The target was a DsrE/DsrF-like family protein from Eubacteriales: MELMKVVFHINEIDKWKTVLANTNNFIKDIGKENVKVEIVANGAAVLIFATSDQNKKNIEIDEISRLSTIGVKINLCKNSLIGFDINDTTLPEYTEVVPSAITKLVKLQMEGYAYIKP

The starting antibody Fv, with its heavy chain (HC) and light chain (LC) each numbered sequentially, was: VH: QVQLVQSGAEVKKPGASVKVSCKAFGYFFIYALMHWVRQAPGQGLEWVGWIFIFLGVARYAQKFQGRVTMTRDTSISTAYMELSRLRSDDTAVYYCARQDVDSKVNAMQYWGQGTMVTVSS VL: DIQMTQSPSSVSASVGDRVTIACQASQSISDSLNWYQQRPGKAPQLLIYKASNLASGVPSRFSGSGSGTDFTLTINSLQPEDFATYYCQQDNIMPLTFGGGTKLEIK

Here is the predicted structure of the unmutated complex.
């Protein structure tokens, strides 16, 4: 089966719900063995990972974590993290910090990923 | 249309604490940073920190770390800044300012009227 | 911390004049620079964001330019309401930092 590859670009924090729903629908439609999905977040989207030592529940973070366990790659822009004072050491292990969201998006598209920005 | 209204002026002694409130009227957008910026008499602007309204997570300038706490109560559209162990050089006007993080502007666009905090023996 | 240096610290000008205010960052901040106007006894008001974009309701006589470390605010054809203090501010890296201010006074 030929892999269907998609990268979701998200740069607004209020778009996580839509991107996560679209990701779930895509995996459900095609089957998890037949897809490669990456999410690239920059700008205010990275604020979803701004957490305190308080016991905070966030439905979107729980869903991102679940999607990562089934192979969805979560990429966060380093410049955006610095801009919001989010330390790499506080990020979930499943995240990847990339130097530039734009470069990552270009590389994935050169590898045959369809680009979707909801 | 956003309006930020801050609590009234405070006079405190050294060693005390002050808690300034900032109430939003109109739309209270939760995908926002509420900044606190102070200005000592005759001086420039100094950033104290921000709180991310949606998650309640705060970040502070190093010089205030350990003395400042920023909180919010979304049920009454209000952000708070509490500064403890006050000293005379904390005398300043304290402003709240909102940055909508998904906006194209994405800067401190909406400002409260300021709260004068005077620390004197 | 990124230090923001404004010059001049004050300037005297007449209504109708053109004024340019400079702001220099101690390291590159790309275009992450904002300009504020503060009238006496009032809160600051956003004029310019991301170096060159006018905030809503700001007259077109205001303009901003620059990137990297060197930025300018230009006010064309000064009006009476423009006599105020102007601050630059970077939001590239925490802590957010302001320039020392430029006081624009009537001549």

Nothing here was measured: every structure and every effect on binding was a prediction.

## Candidate 1

We begin with HC V101I and LC I93Y, which together made predicted binding far weaker than in the starting design, our initial reference. HC Val101 had rested against target Ala44 and Leu47, and LC Ile93 against target Ile82. The candidate could not be placed reliably on the target. Larger side chains may have crowded these helical surfaces, though either substitution could have been responsible.

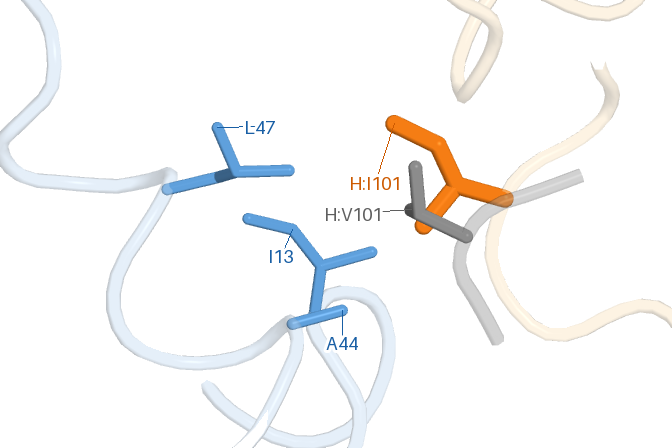
HC V101I is shown near target Ile13, Ala44 and Leu47, with the old side chain gray, the new one orange and target residues blue. Each close-up shows one of several predicted models, with close polar atoms joined by dashes; a bond that most other predictions lack is treated as absent in the text.

## Candidate 2

With HC V57L and HC D102T, the modelled interface deteriorated sharply. HC Val57 had lain against the target loop of Ala50, Thr51 and Ser52. HC Asp102 had hydrogen-bonded to the backbone of target Ile13 and Asp14, despite the nearby negative charges of target Glu12 and Asp14. Removing that repulsion might sound helpful, but it may have cost the hydrogen bonds. With paired substitutions and no dependable structure, the cause stayed open.

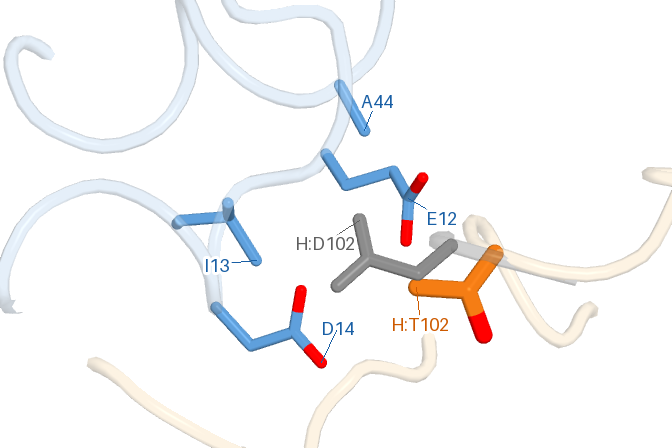
HC D102T is shown with target Glu12, Ile13, Asp14 and Ala44.

## Candidate 3

HC L33W with HC V57Q was predicted to destabilize the complex severely. HC Leu33 had made hydrophobic contact with target Phe84. Tryptophan may have been too bulky there, or polar glutamine a poor replacement for valine against the target loop, but the new arrangement was too uncertain to say.

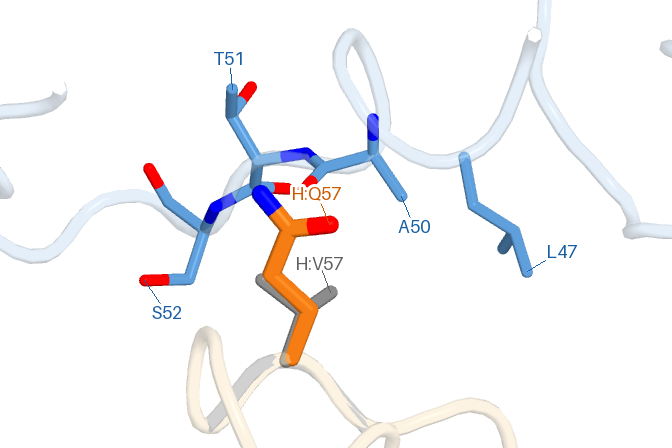
HC V57Q is overlaid on the reference pose beside target Leu47, Ala50, Thr51 and Ser52.

## Candidate 4

Next came HC Y31L and HC F54N, and this candidate was predicted to bind much more weakly. HC Tyr31 had leaned on target Ile13 and Asp14, while HC Phe54 only grazed target Ile48. No clear binding geometry emerged. Both substitutions removed aromatic rings, so lost packing surface was a plausible cause.

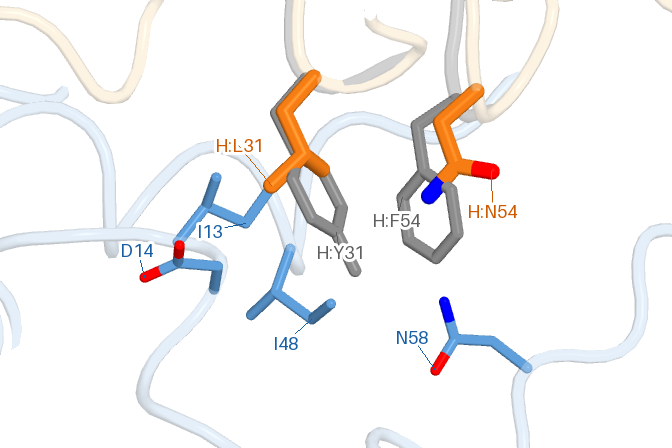
HC Y31L and HC F54N are overlaid on the reference pose near target Ile13, Asp14, Ile48 and Asn58.

## Candidate 5

Pairing HC L55V with HC V57N left predicted binding far weaker. HC Leu55 had sat against target Ile48, which a shorter valine may have failed to reach. Asparagine, meanwhile, put a polar amide where HC Val57 had offered a hydrophobic surface. The model gave no trustworthy placement to check either idea.

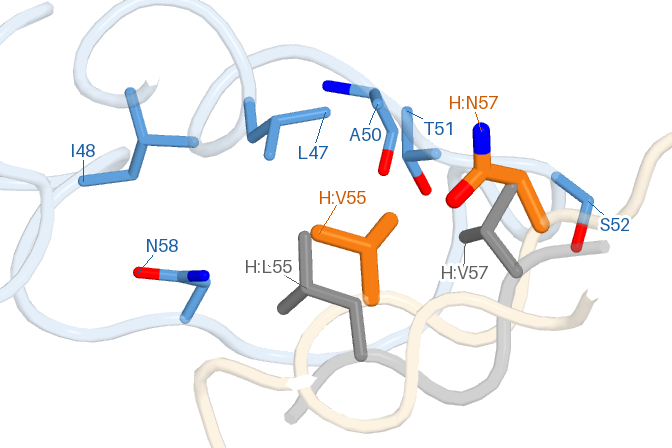
HC L55V and HC V57N appear with target Leu47, Ile48, Ala50, Thr51, Ser52 and Asn58.

## Candidate 6

Carrying HC V101F alone, this candidate was predicted to bind more weakly. Valine had fitted against target Ala44 and Leu47, whereas the phenylalanine's contacts could not be established. Both residues are hydrophobic, so the likely problem was limited room, which would also fit the result with isoleucine in candidate 1.

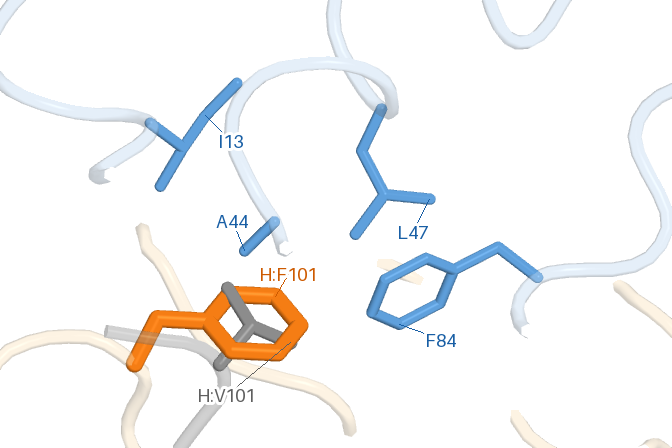
HC V101F is shown with target Ile13, Ala44, Leu47 and Phe84.

## Candidate 7

Under HC L33V and HC R59A, the modelled interface deteriorated greatly. HC Arg59 had lain against target Asp85, forming a salt bridge to its side chain and a hydrogen bond to its backbone. Alanine's methyl group can do neither, and valine at HC position 33 may also have fallen short of target Phe84. The complex was poorly defined, and the effects could not be separated.

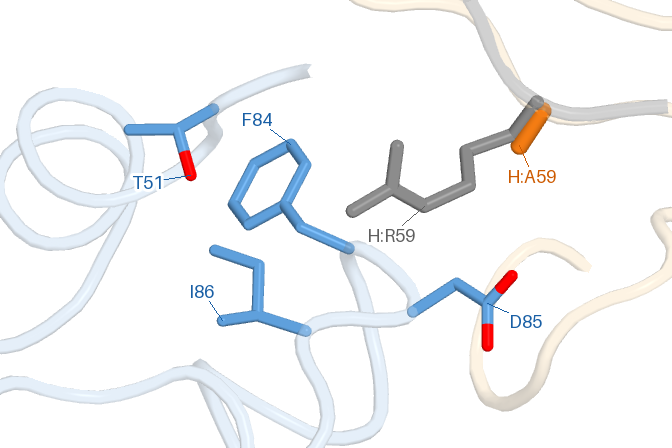
HC R59A is overlaid on the reference pose beside target Thr51, Phe84, Asp85 and Ile86.

## Candidate 8

HC L55I, by itself, was predicted to destabilize the complex markedly. Leucine's contact with target Ile48 gave way to an uncertain placement of the binder. Notice that isoleucine has the same size as leucine but branches closer to the backbone, as did the valine in candidate 5. This suggested that shape mattered here, beyond hydrophobicity.

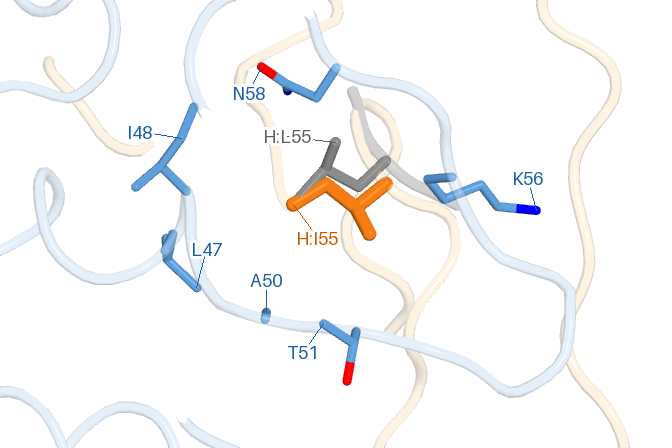
HC L55I appears among target Leu47, Ile48, Ala50, Thr51, Lys56 and Asn58.

## Candidate 9

The candidate with HC V57I and HC R59Y was predicted to bind far more weakly. Isoleucine added bulk where valine had met the target loop, and neutral tyrosine could not reproduce the salt bridge to target Asp85. Either might explain the loss, as no reliable new contacts were available.

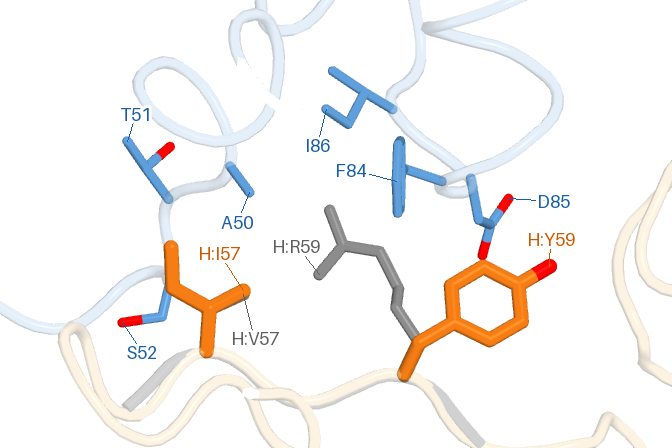
HC V57I and HC R59Y are overlaid on the reference pose with target Ala50, Thr51, Ser52, Phe84, Asp85 and Ile86.

## Candidate 10

After HC L33F and HC V57M, predicted binding was much weaker, and the starting design remained the reference. Both substitutions kept hydrophobic character but enlarged side chains that had already reached target Phe84 and the loop from Ala50 to Ser52. Crowding was a reasonable guess, although the model did not settle on a structure.

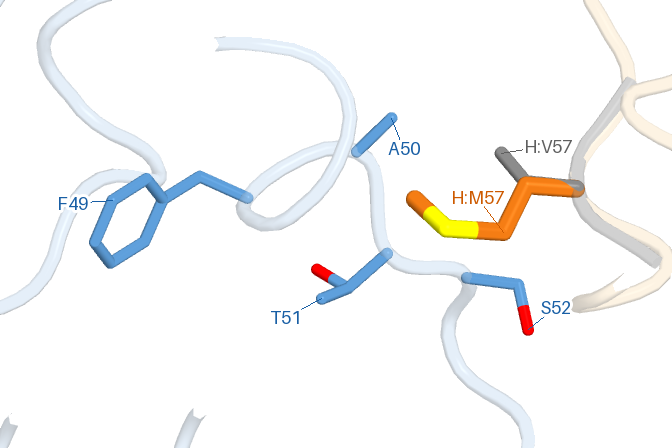
HC V57M is overlaid on the reference pose near target Phe49, Ala50, Thr51 and Ser52.

## Candidate 11

With LC N92L and LC I93R, predicted binding was stronger, and this candidate became the reference. LC Leu92 only brushed target Gly83, as the asparagine had. LC Arg93 kept isoleucine's contact with target Ile82, plausibly through the hydrocarbon part of its side chain. These essentially unchanged contacts did not explain the gain, and neither substitution could be credited alone.

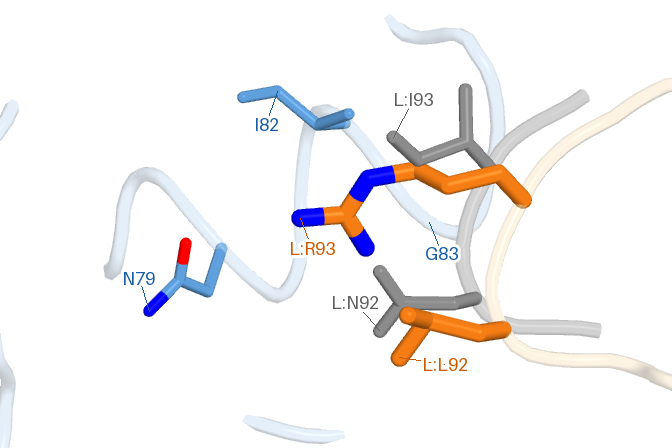
LC I93R and LC N92L are shown with target Asn79, Ile82 and Gly83.

## Candidate 12

On that background, HC V57K made the modelled interface deteriorate steeply, and it was dropped. Valine had nestled against target Ala50, Thr51 and Ser52, while the lysine variant had no convincing placement. A long, charged side chain probably suited this loop poorly. A preference for compact valine would also fit all the earlier paired substitutions here.

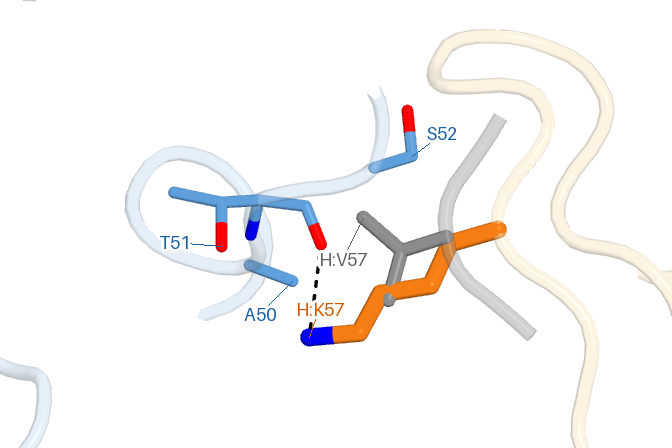
HC V57K appears beside target Ala50, Thr51 and Ser52.

## Candidate 13

HC G56S with HC N106S was predicted to stabilize the complex, and both joined the reference. HC Gly56 had lightly touched target Ser52, but neither new serine made a lasting target contact, and nor had HC Asn106. The contacts therefore offered no explanation, though an indirect effect on the binder's loop shapes was possible.

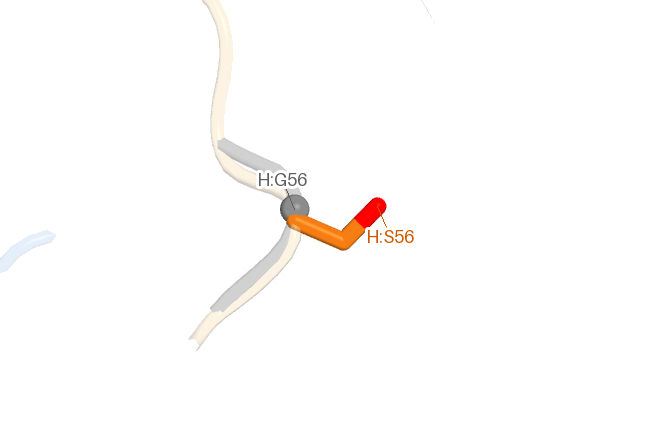
HC G56S is shown with no target residue close enough to draw.

## Candidate 14

LC A55L left predicted binding about the same and was not carried forward. Neither alanine nor leucine at this CDR-L2 position engaged the target consistently, so the added hydrophobic surface presumably had no partner.

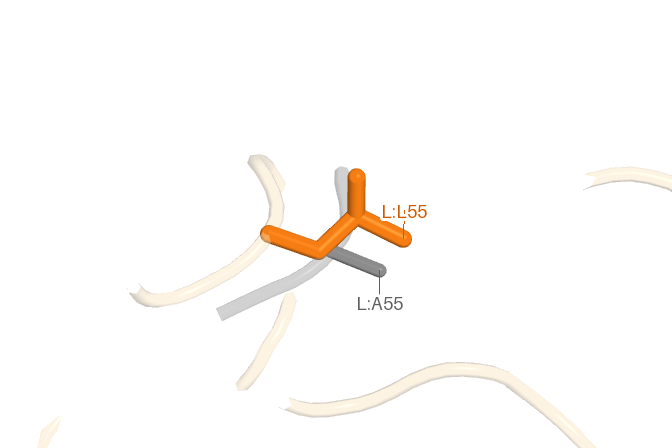
LC A55L is shown without target residues, as none lay nearby.

## Candidate 15

With HC F54Y, the candidate was predicted to bind more tightly, and it became the reference. HC Phe54 had only skimmed target Ile13, Ile48 and Glu60. Tyrosine settled against target Ile48 and Glu60 and formed a hydrogen bond to the latter. The added hydroxyl probably anchored the ring, suiting a patch where hydrophobic and acidic residues lay together.

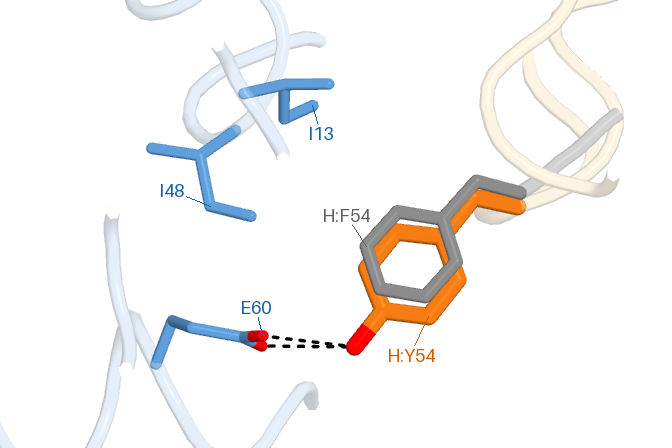
HC F54Y is shown with target Ile13, Ile48 and Glu60.

## What the predictions favored

Candidate 15 was the best overall, with far stronger predicted binding than the start. It carried HC F54Y, G56S and N106S together with LC N92L and I93R: VH: QVQLVQSGAEVKKPGASVKVSCKAFGYFFIYALMHWVRQAPGQGLEWVGWIFIYLSVARYAQKFQGRVTMTRDTSISTAYMELSRLRSDDTAVYYCARQDVDSKVSAMQYWGQGTMVTVSS VL: DIQMTQSPSSVSASVGDRVTIACQASQSISDSLNWYQQRPGKAPQLLIYKASNLASGVPSRFSGSGSGTDFTLTINSLQPEDFATYYCQQDLRMPLTFGGGTKLEIK

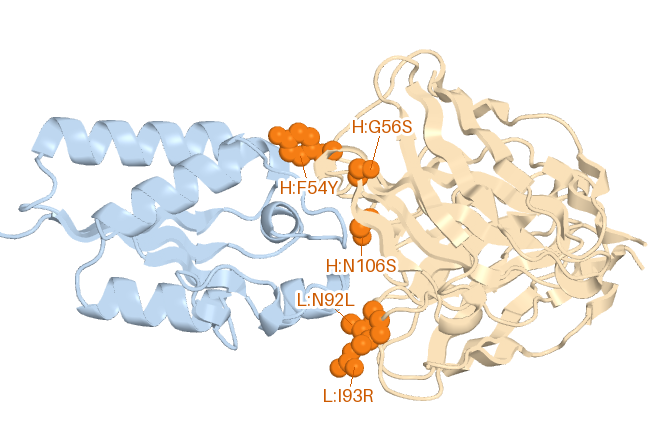
The final complex is shown with the target pale blue, the binder pale orange and side chains that differ from the start as orange spheres.

So what did this target want? The predictions favored closely fitted hydrophobic side chains: HC Leu55 on target Ile48, HC Val57 on the target loop from Ala50 to Ser52, and HC Val101 on target Ala44 and Leu47. Single substitutions supported each of these. HC Leu33 on target Phe84 and HC Tyr31 on target Ile13 and Asp14 also appeared worth keeping, though they were changed only in pairs.

Around that packing, the predictions favored specific polar partners, most clearly HC Tyr54 for target Glu60. On less direct evidence, they favored positively charged HC Arg59 for target Asp85, and HC Asp102 for the backbone of target Ile13 and Asp14. LC position 93 accepted isoleucine or arginine against target Ile82. The remaining contacts were never varied: HC Trp50 on target Phe84, HC Phe52 on target Ile13 and Leu47, and LC Met94 on target Asp85.

The predictions argued against extra bulk, altered branching or new charge at the fitted aliphatic HC positions, and, more tentatively, against removing aromatic rings or charged anchors. They favored preserving that core while giving a loosely engaged ring a hydrogen bond to the target.